# Fitting a nanobody to an Asp23/Gls24 family protein

How can a protein grip a surface where charged side chains, small polar groups, aromatic rings and exposed backbone lie side by side? Covering nonpolar atoms releases water, but each polar group that gets buried needs a new partner. That is the problem posed by a patch of helices and loops on our target, an Asp23/Gls24 family envelope stress response protein from Bacillota.

Target sequence: MTTKIDNEYGSILISDNIVRTIASETAMTCYGIVGLAYKNLSDGFLMLLNKDNMSKGVKVYTKNNKIIIDLTVVLEYGTKIAVVCQNIIDTVKYSVENKTGLEVECVNVLVQDMRINEGK

Starting nanobody: EVQLVESGGGLVQPGGSLRLSCAASGFSSSDIGSIGWVRRAPGKGEELVAQIIPYYGLTWYADSVKGRFTISADISKNTAYLQMNSLRVEDTAVYYCARRVRSRETGTVRQYWGQGTLVTVSS

Predicted starting complex, target first:
């Protein structure tokens, strides 16, 4: 799907994949996240995503000419979920709006699991 | 070798100001990362206070410090700062600098911690 921005000089067409890429890259830099994840609805497997499939953890929708971003995450054990998630929400929304000019209605964060981060 | 060194903590009266610094060395300038300030007070656990992603120019603040604290970064000095104004007794904590880096080659994330600097707000 592609979202269009019009201005007095022409149009900018932005694919959902670009939004997913910006959102996933931004989320992975936020404090407290172990990784983005994908849950296969058929078998219920939760898979941590790597650099090659990171965008699978991000869904993008359009509603009322605004976009909605859904993130599926695994958080570090022992963190305050509400604070960590609010940081992720705010930072992803700002990053996508700032880099693309699109309006983001909301960012939803689904916390699927909490794990010890092996890089810590 | 990767190293984070915090400084700027101390004793200050309520309403006062402090500026914390987090100097980093051993990091590649090509890595995309974030710098956060996390505080720990007795009986409260850890709290993310502020985060900056210098590459994108993005800042975030916890509600408890919004309007009073300002995070910034000097990329040329590989240093992040936390300006703390209008300090309150409840801001008393050990403040830790945390830096997250994501390898562009592998996508893995590593997080590094400083040793912490004590901030005491007391009459």
């Amino acid at each position: 799907m592609t979202t269009k921005i019009d201005n007095e000089y022409g149009s900018i067409l932005i694919s959902d994949n670009i939004v997913r890429t910006i959102a996933s890259e931004t989320a992975m830099t936020c404090y407290g996240i172990v990784g983005l994840a994908y849950k296969n609805l058929s078998d219920g497997f939760l898979m941590l995503l790597n650099k090659d499939n990171m965008s699978k953890g991000v869904k993008v929708y359009t509603k009322n000419n605004k976009i909605i971003i859904d993130l599926t995450v695994v958080l570090e054990y022992g963190t305050k979920i509400a604070v960590v998630c609010q940081n992720i929400i705010d930072t992803v929304k700002y990053s996508v709006e700032n880099k693309t000019g699109l309006e983001v209605e909301c960012v939803n964060v689904l916390v699927q699991d909490m794990r010890i981060n092996e890089g810590k | 070798e990767v190293q984070l060194v915090e400084s700027g903590g101390g004793l200050v009266q309520p309403g006062g100001s402090l500026r914390l610094s987090c100097a980093a060395s051993g990091f590649s300038s090509s890595d995309i990362g974030s710098i956060g300030w996390v505080r720990r007070a007795p009986g409260k656990g850890e709290e993310l206070v502020a985060q900056i992603i210098p590459y994108y120019g993005l800042t975030w603040y916890a509600d408890s410090v919004k309007g009073r604290f300002t995070i910034s970064a000097d990329i040329s000095k590989n240093t992040a700062y936390l300006q703390m104004n209008s300090l309150r007794v409840e801001d008393t904590a050990v403040y830790y600098c945390a830096r997250r880096v994501r390898s562009r080659e592998t996508g893995t994330v590593r997080q590094y911690w400083g040793q912490g600097t004590l901030v005491t707000v007391s009459s």

All structures and effects on binding here are computed by a prediction model, not measured. Residues are numbered sequentially along each chain, without an antibody numbering scheme.

At the outset, the binder's framework surrounds target Y31, its CDR2 region lies along the helix bearing target N87 and Y94, and CDR3 reaches target E25, M28 and K51. Each mutant is compared with the parent, meaning the best design so far.

## Q51->Y + Q111->D

Problem: What happens when one glutamine, in CDR2, becomes aromatic and another, in CDR3, becomes acidic?

Solution: The mutant ranks worse. In the parent, binder Q51 hydrogen-bonds to target N87 and the backbone of target Y31, while binder Q111 rests against Y31. The mutant cannot be placed reliably, so its contacts are unknown and neither edit can be singled out.

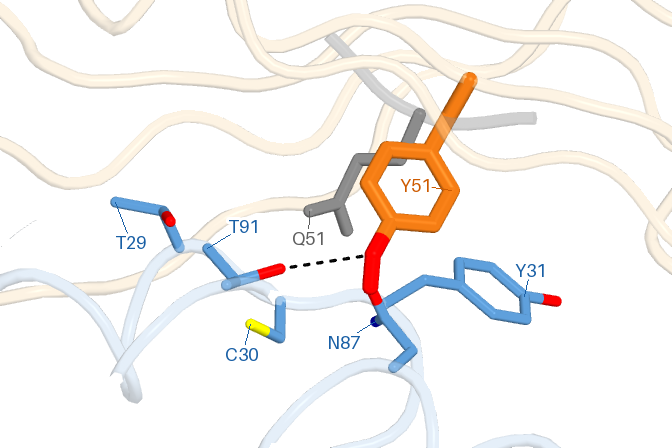
Q51->Y beside target T29, C30, Y31, N87 and T91, with the old side chain gray, the new one orange and target residues blue. The close-ups each come from a single predicted structure, whose polar contacts are dashed; the text goes by what most predictions agree on, which may be fewer bonds.

## R102->L

Problem: How does a neutral leucine compare with an arginine in CDR3?

Solution: Predicted affinity increases, and this becomes the parent. Binder R102 forms a salt bridge with target E25, whereas leucine lies against both E25 and M28. Binder R104 takes over the salt bridge, so the design plausibly gains nonpolar contact while keeping the charge paired.

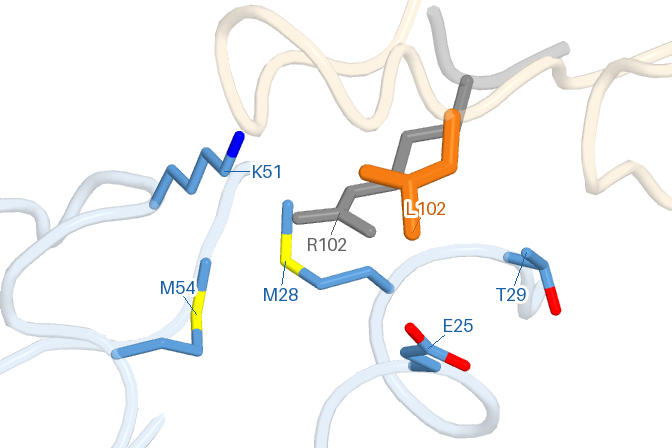
R102->L with target E25, M28, T29, K51 and M54.

## I53->F

Problem: What does an aromatic ring do in place of this CDR2 isoleucine?

Solution: The edit is favored by the calculation and carried forward. Isoleucine only grazes the target, while phenylalanine settles against target T29, C30 and T91. Binder Q51 also gains contact with target Y31, and binder Y56 with target I22 and E25, though binder L102 loses target M28. The benefit may come from these adjustments as well as from the ring.

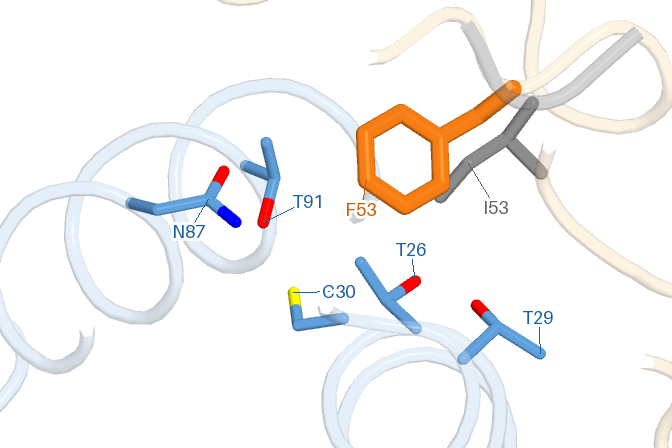
I53->F among target T26, T29, C30, N87 and T91.

## L102->V

Problem: Suppose the CDR3 leucine is shortened to valine. What follows?

Solution: This is predicted to weaken binding. The side chain's contact moves from target E25 to M28 and T29, and binder Y56 loses its packing against target I22, E25 and S95. Valine may lack the reach to sustain the arrangement around E25.

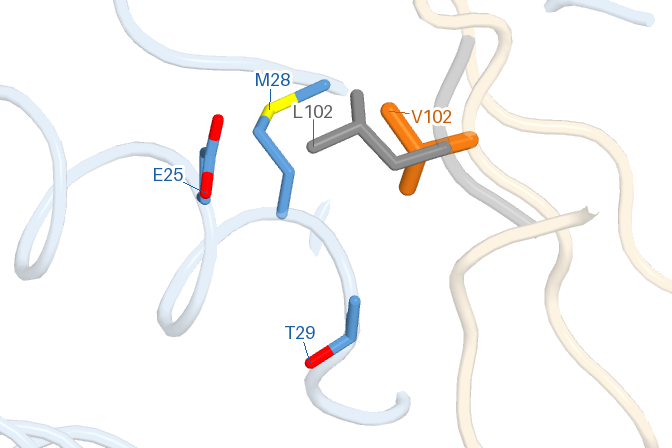
L102->V near target E25, M28 and T29.

## Q51->Y + R104->N

Problem: How does tyrosine in CDR2 fare alongside an arginine-to-asparagine edit in CDR3?

Solution: The mutant ranks far worse. Binder Y51 still touches target Y31 but lacks glutamine's hydrogen bonds to target N87 and the T29 and Y31 backbone. Binder N104 trades the salt bridge to target E25 for a hydrogen bond to K51, and binder L102 leaves E25 for target K51 and M54. These new contacts apparently cannot repay the lost polar pairings, though each edit's share is unknown.

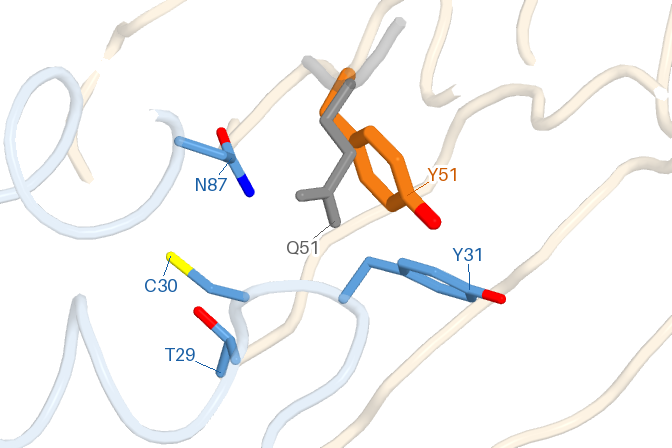
Q51->Y with target T29, C30, Y31 and N87.

## T106->Y

Problem: What comes of replacing a small CDR3 threonine with a bulky tyrosine?

Solution: Predicted affinity is about the same, and the parent stays. Binder T106 shares a backbone-to-backbone hydrogen bond with target K51, while tyrosine only brushes N50 and K51. That bond seems to contribute little.

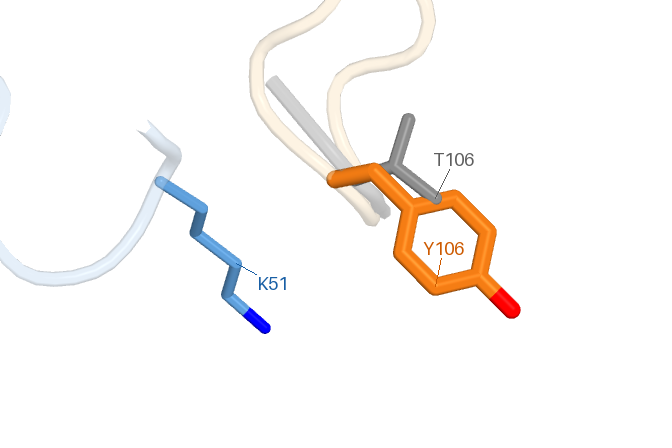
T106->Y beside target K51.

## T106->E

Problem: And what about a negative charge at the same position?

Solution: The ranking hardly moves. Glutamate could in principle pair with target K51, but it merely skims N50 and K51, without the backbone bond or a salt bridge.

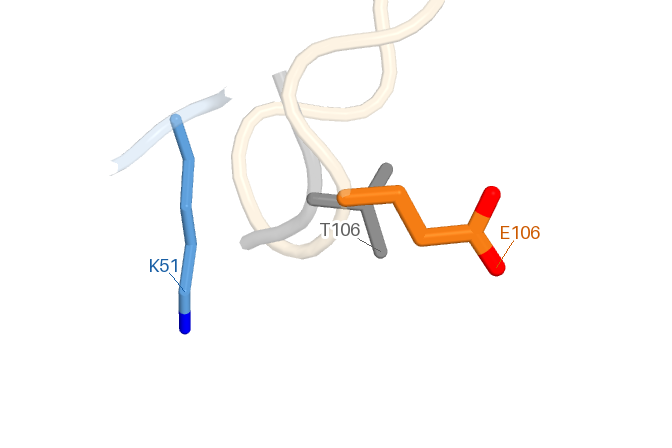
T106->E beside target K51.

## Y55->W

Problem: How does the design respond to a larger aromatic ring in CDR2?

Solution: The edit is expected to hurt. Both tyrosine and tryptophan make only glancing contact with target K99, so the contacts do not explain the result.

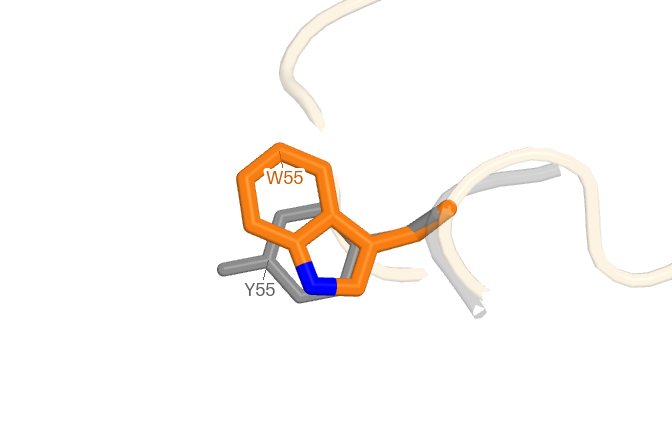
Y55->W, with no target residue near enough to be drawn.

## Y56->F

Problem: Does the hydroxyl of the next CDR2 tyrosine matter?

Solution: The calculation shows no clear preference, so tyrosine stays. Binder Y56 hydrogen-bonds to target E25 and lies against I22, E25, S95 and K99. Phenylalanine loses the bond but contacts target E25, T26 and S95, suggesting that the ring is sufficient.

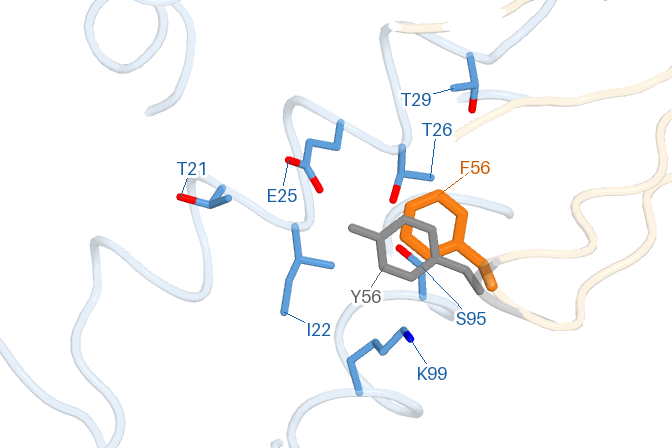
Y56->F among target residues including I22, E25, T26, S95 and K99.

## E105->D

Problem: What if an acidic CDR3 side chain is shortened by one carbon?

Solution: The mutant ranks level with the parent and is not kept. Faint contact with target K51 becomes a backbone hydrogen bond, and binder L102 regains target M28. Extra contacts in a model need not raise predicted affinity.

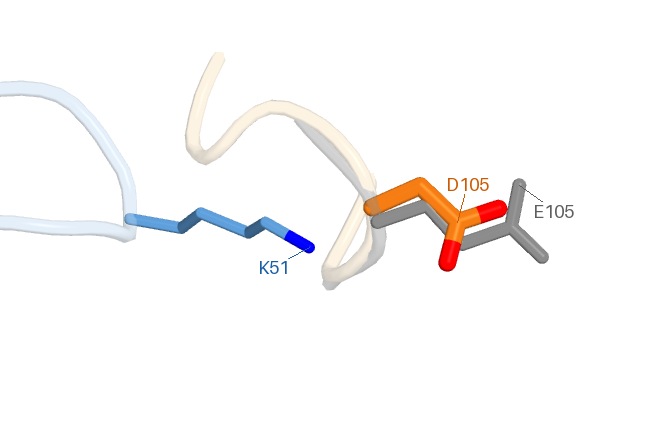
E105->D near target K51.

## L58->V

Problem: What does shortening leucine to valine do in CDR2?

Solution: It is predicted to strengthen binding, giving a new parent. Either side chain contacts target T91, Y94 and S95, but backbone hydrogen bonds now link binder Y55 to target K99, and binder Y56 and G57 to target N98. The smaller residue probably lets the loop sit closer to the helix.

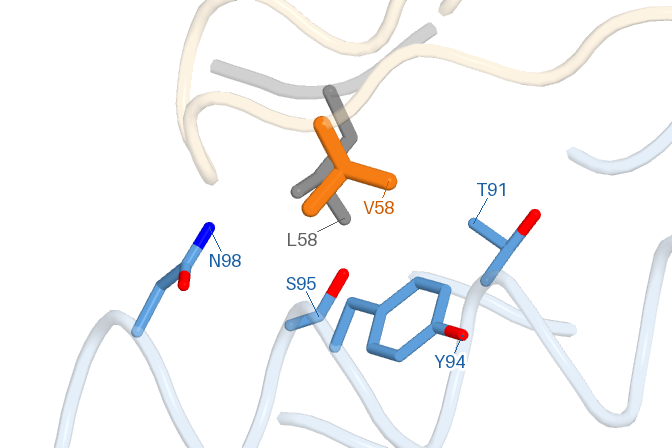
L58->V against target T91, Y94, S95 and N98.

## S34->A + Q51->Y

Problem: What happens if CDR1 loses a hydroxyl while CDR2 position 51 takes tyrosine?

Solution: The pair is disfavored by the calculation. Binder S34 hydrogen-bonds to the backbone of target T29, a residue that alanine scarcely reaches. Binder Y51 keeps contact with target Y31 but again forfeits glutamine's hydrogen bonds. Every mutant so far with Q51->Y ranks worse, which points to the glutamine's importance, although that edit is never made alone.

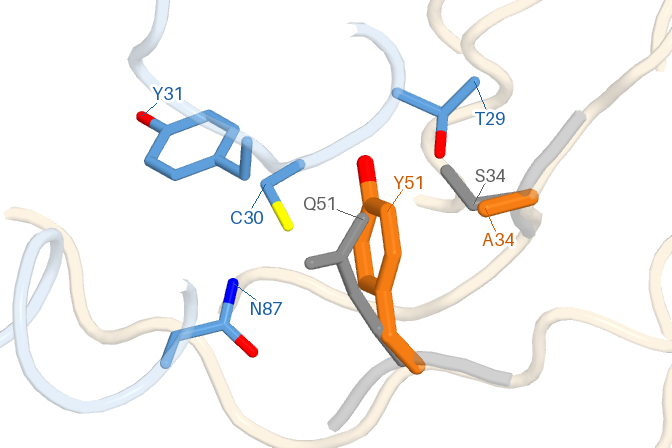
S34->A + Q51->Y with target T29, C30, Y31 and N87.

## T106->N

Problem: How does a small amide compare with threonine in CDR3?

Solution: Predicted binding is essentially unchanged. The backbone bond to target K51 gives way to a light touch, as with tyrosine and glutamate, so this position appears tolerant.

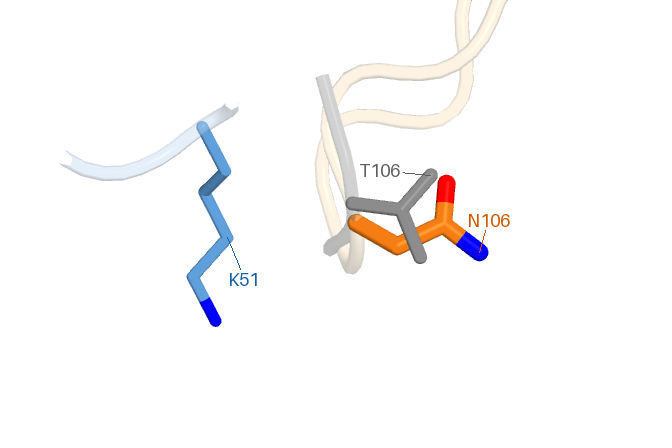
T106->N beside target K51.

## L102->I

Problem: Does it matter where this CDR3 side chain branches?

Solution: The isomers rank about equally, and leucine remains. Leucine contacts target E25 and M28, while isoleucine contacts E25 and T29. Isoleucine branches like valine yet still reaches E25, which suggests that length matters more than branching here.

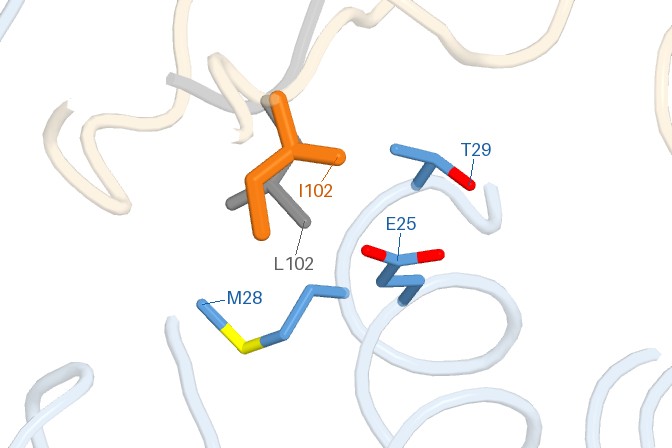
L102->I near target E25, M28 and T29.

## I32->L + V58->M

Problem: What results from an isomer swap in CDR1 together with a longer side chain in CDR2?

Solution: Predicted affinity decreases. Binder residue 32 touches target E25 either way. Methionine contacts target D90, T91 and Y94, giving up S95. Binder Y56 and G57 lose their backbone bonds to target N98, although G57 gains one to Y94. A long residue at 58 may displace the loop, consistent with the leucine result, but I32->L could also contribute.

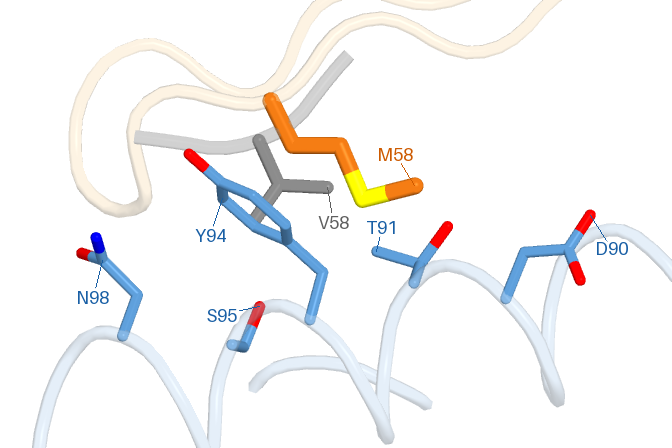
V58->M against target D90, T91, Y94, S95 and N98.

## G33->H + Y55->E

Problem: How does the binder fare with histidine for a CDR1 glycine and glutamate for a CDR2 tyrosine?

Solution: It ranks much like the parent, which stays. Glycine lightly touches target T29, and histidine finds no lasting partner. Binder E55 only grazes target K99, without the parent's backbone bond. Neither contact seems essential, unless the edits offset each other.

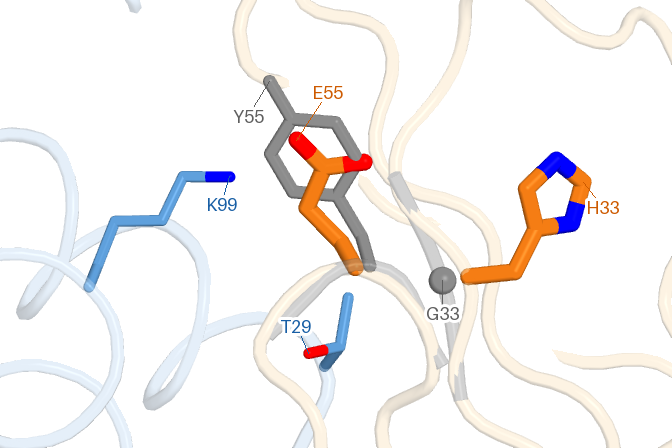
G33->H + Y55->E with target T29 and K99.

## G33->S + L102->Y

Problem: What about serine for that glycine, with tyrosine for the CDR3 leucine?

Solution: The pair is expected to help, and both edits are carried forward. Serine, like glycine, hardly meets target T29. Tyrosine, like leucine, lies against target E25 and M28, while binder Y56 loses its backbone bond to target N98. The broader ring may cover its patch better, but the contacts do not establish why the pair is favored or which edit is responsible.

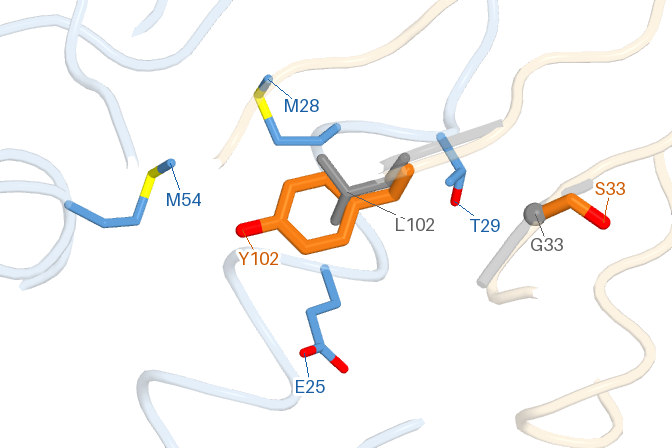
G33->S + L102->Y with target E25, M28, T29 and M54.

## F53->V

Problem: What happens when the CDR2 phenylalanine shrinks to valine?

Solution: Predicted affinity holds roughly steady, and the parent is retained. The ring rests against target T29, C30 and T91, whereas valine only skims T29 and T91. Binder Q51, W60 and T106 also lose contacts. These losses do not explain a tie. Phenylalanine outranks isoleucine in an earlier parent, so its advantage may depend on the surrounding sequence.

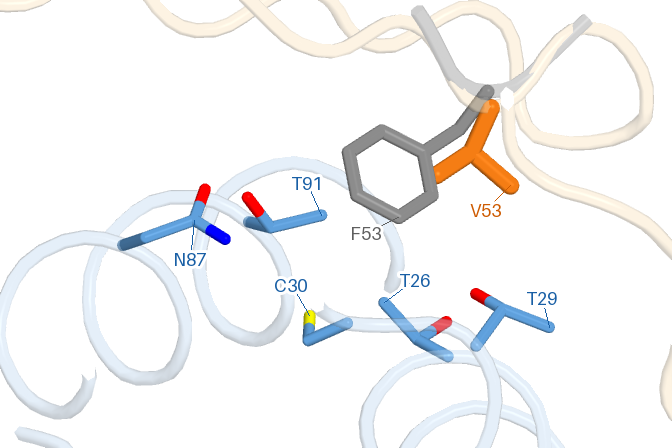
F53->V among target T26, T29, C30, N87 and T91.

## What this target wants from a binder

The best design carries G33->S + I53->F + L58->V + R102->Y relative to the start. It ranks far better than the start, and its interface is predicted with confidence.

Final sequence: EVQLVESGGGLVQPGGSLRLSCAASGFSSSDISSIGWVRRAPGKGEELVAQIFPYYGVTWYADSVKGRFTISADISKNTAYLQMNSLRVEDTAVYYCARRVYSRETGTVRQYWGQGTLVTVSS

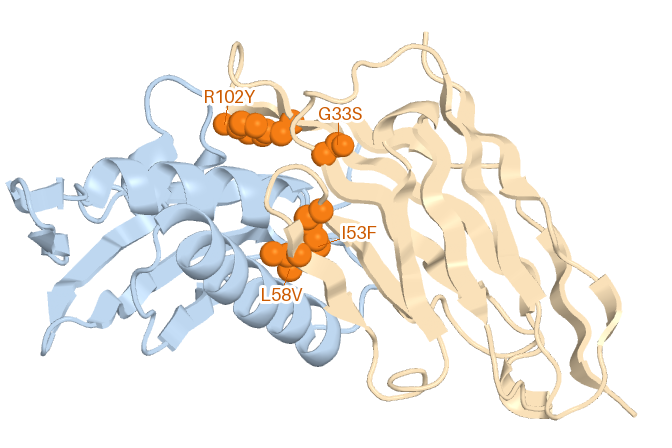
The whole final complex, with the target pale blue, the binder pale orange and side chains that differ from the start as orange spheres.

The predictions favor polar partners for the exposed backbone from target M28 to I33, supplied by binder S34, Q51 and R100, with Q51 also bonding to target N87. Binder V38, E46, L48 and W113 surround target Y31, and binder W60 lies across target N87, D90 and T91. These five residues and R100 are never varied, so their roles rest on modelled contacts alone.

Around target E25 and M28, the calculation favors an uncharged side chain at least as large as leucine at binder position 102, with R104 supplying the positive charge. Either tyrosine or phenylalanine serves at binder position 56. Along the helix bearing target Y94 and N98, compact valine is preferred at binder position 58. Phenylalanine suits position 53, though valine ranks similarly in the final setting.

The predictions argue against valine at binder position 102, tryptophan at 55, longer side chains at 58, and combinations that replace Q51 with tyrosine. The edits tried at 105 and 106, near target K51, make little predicted difference.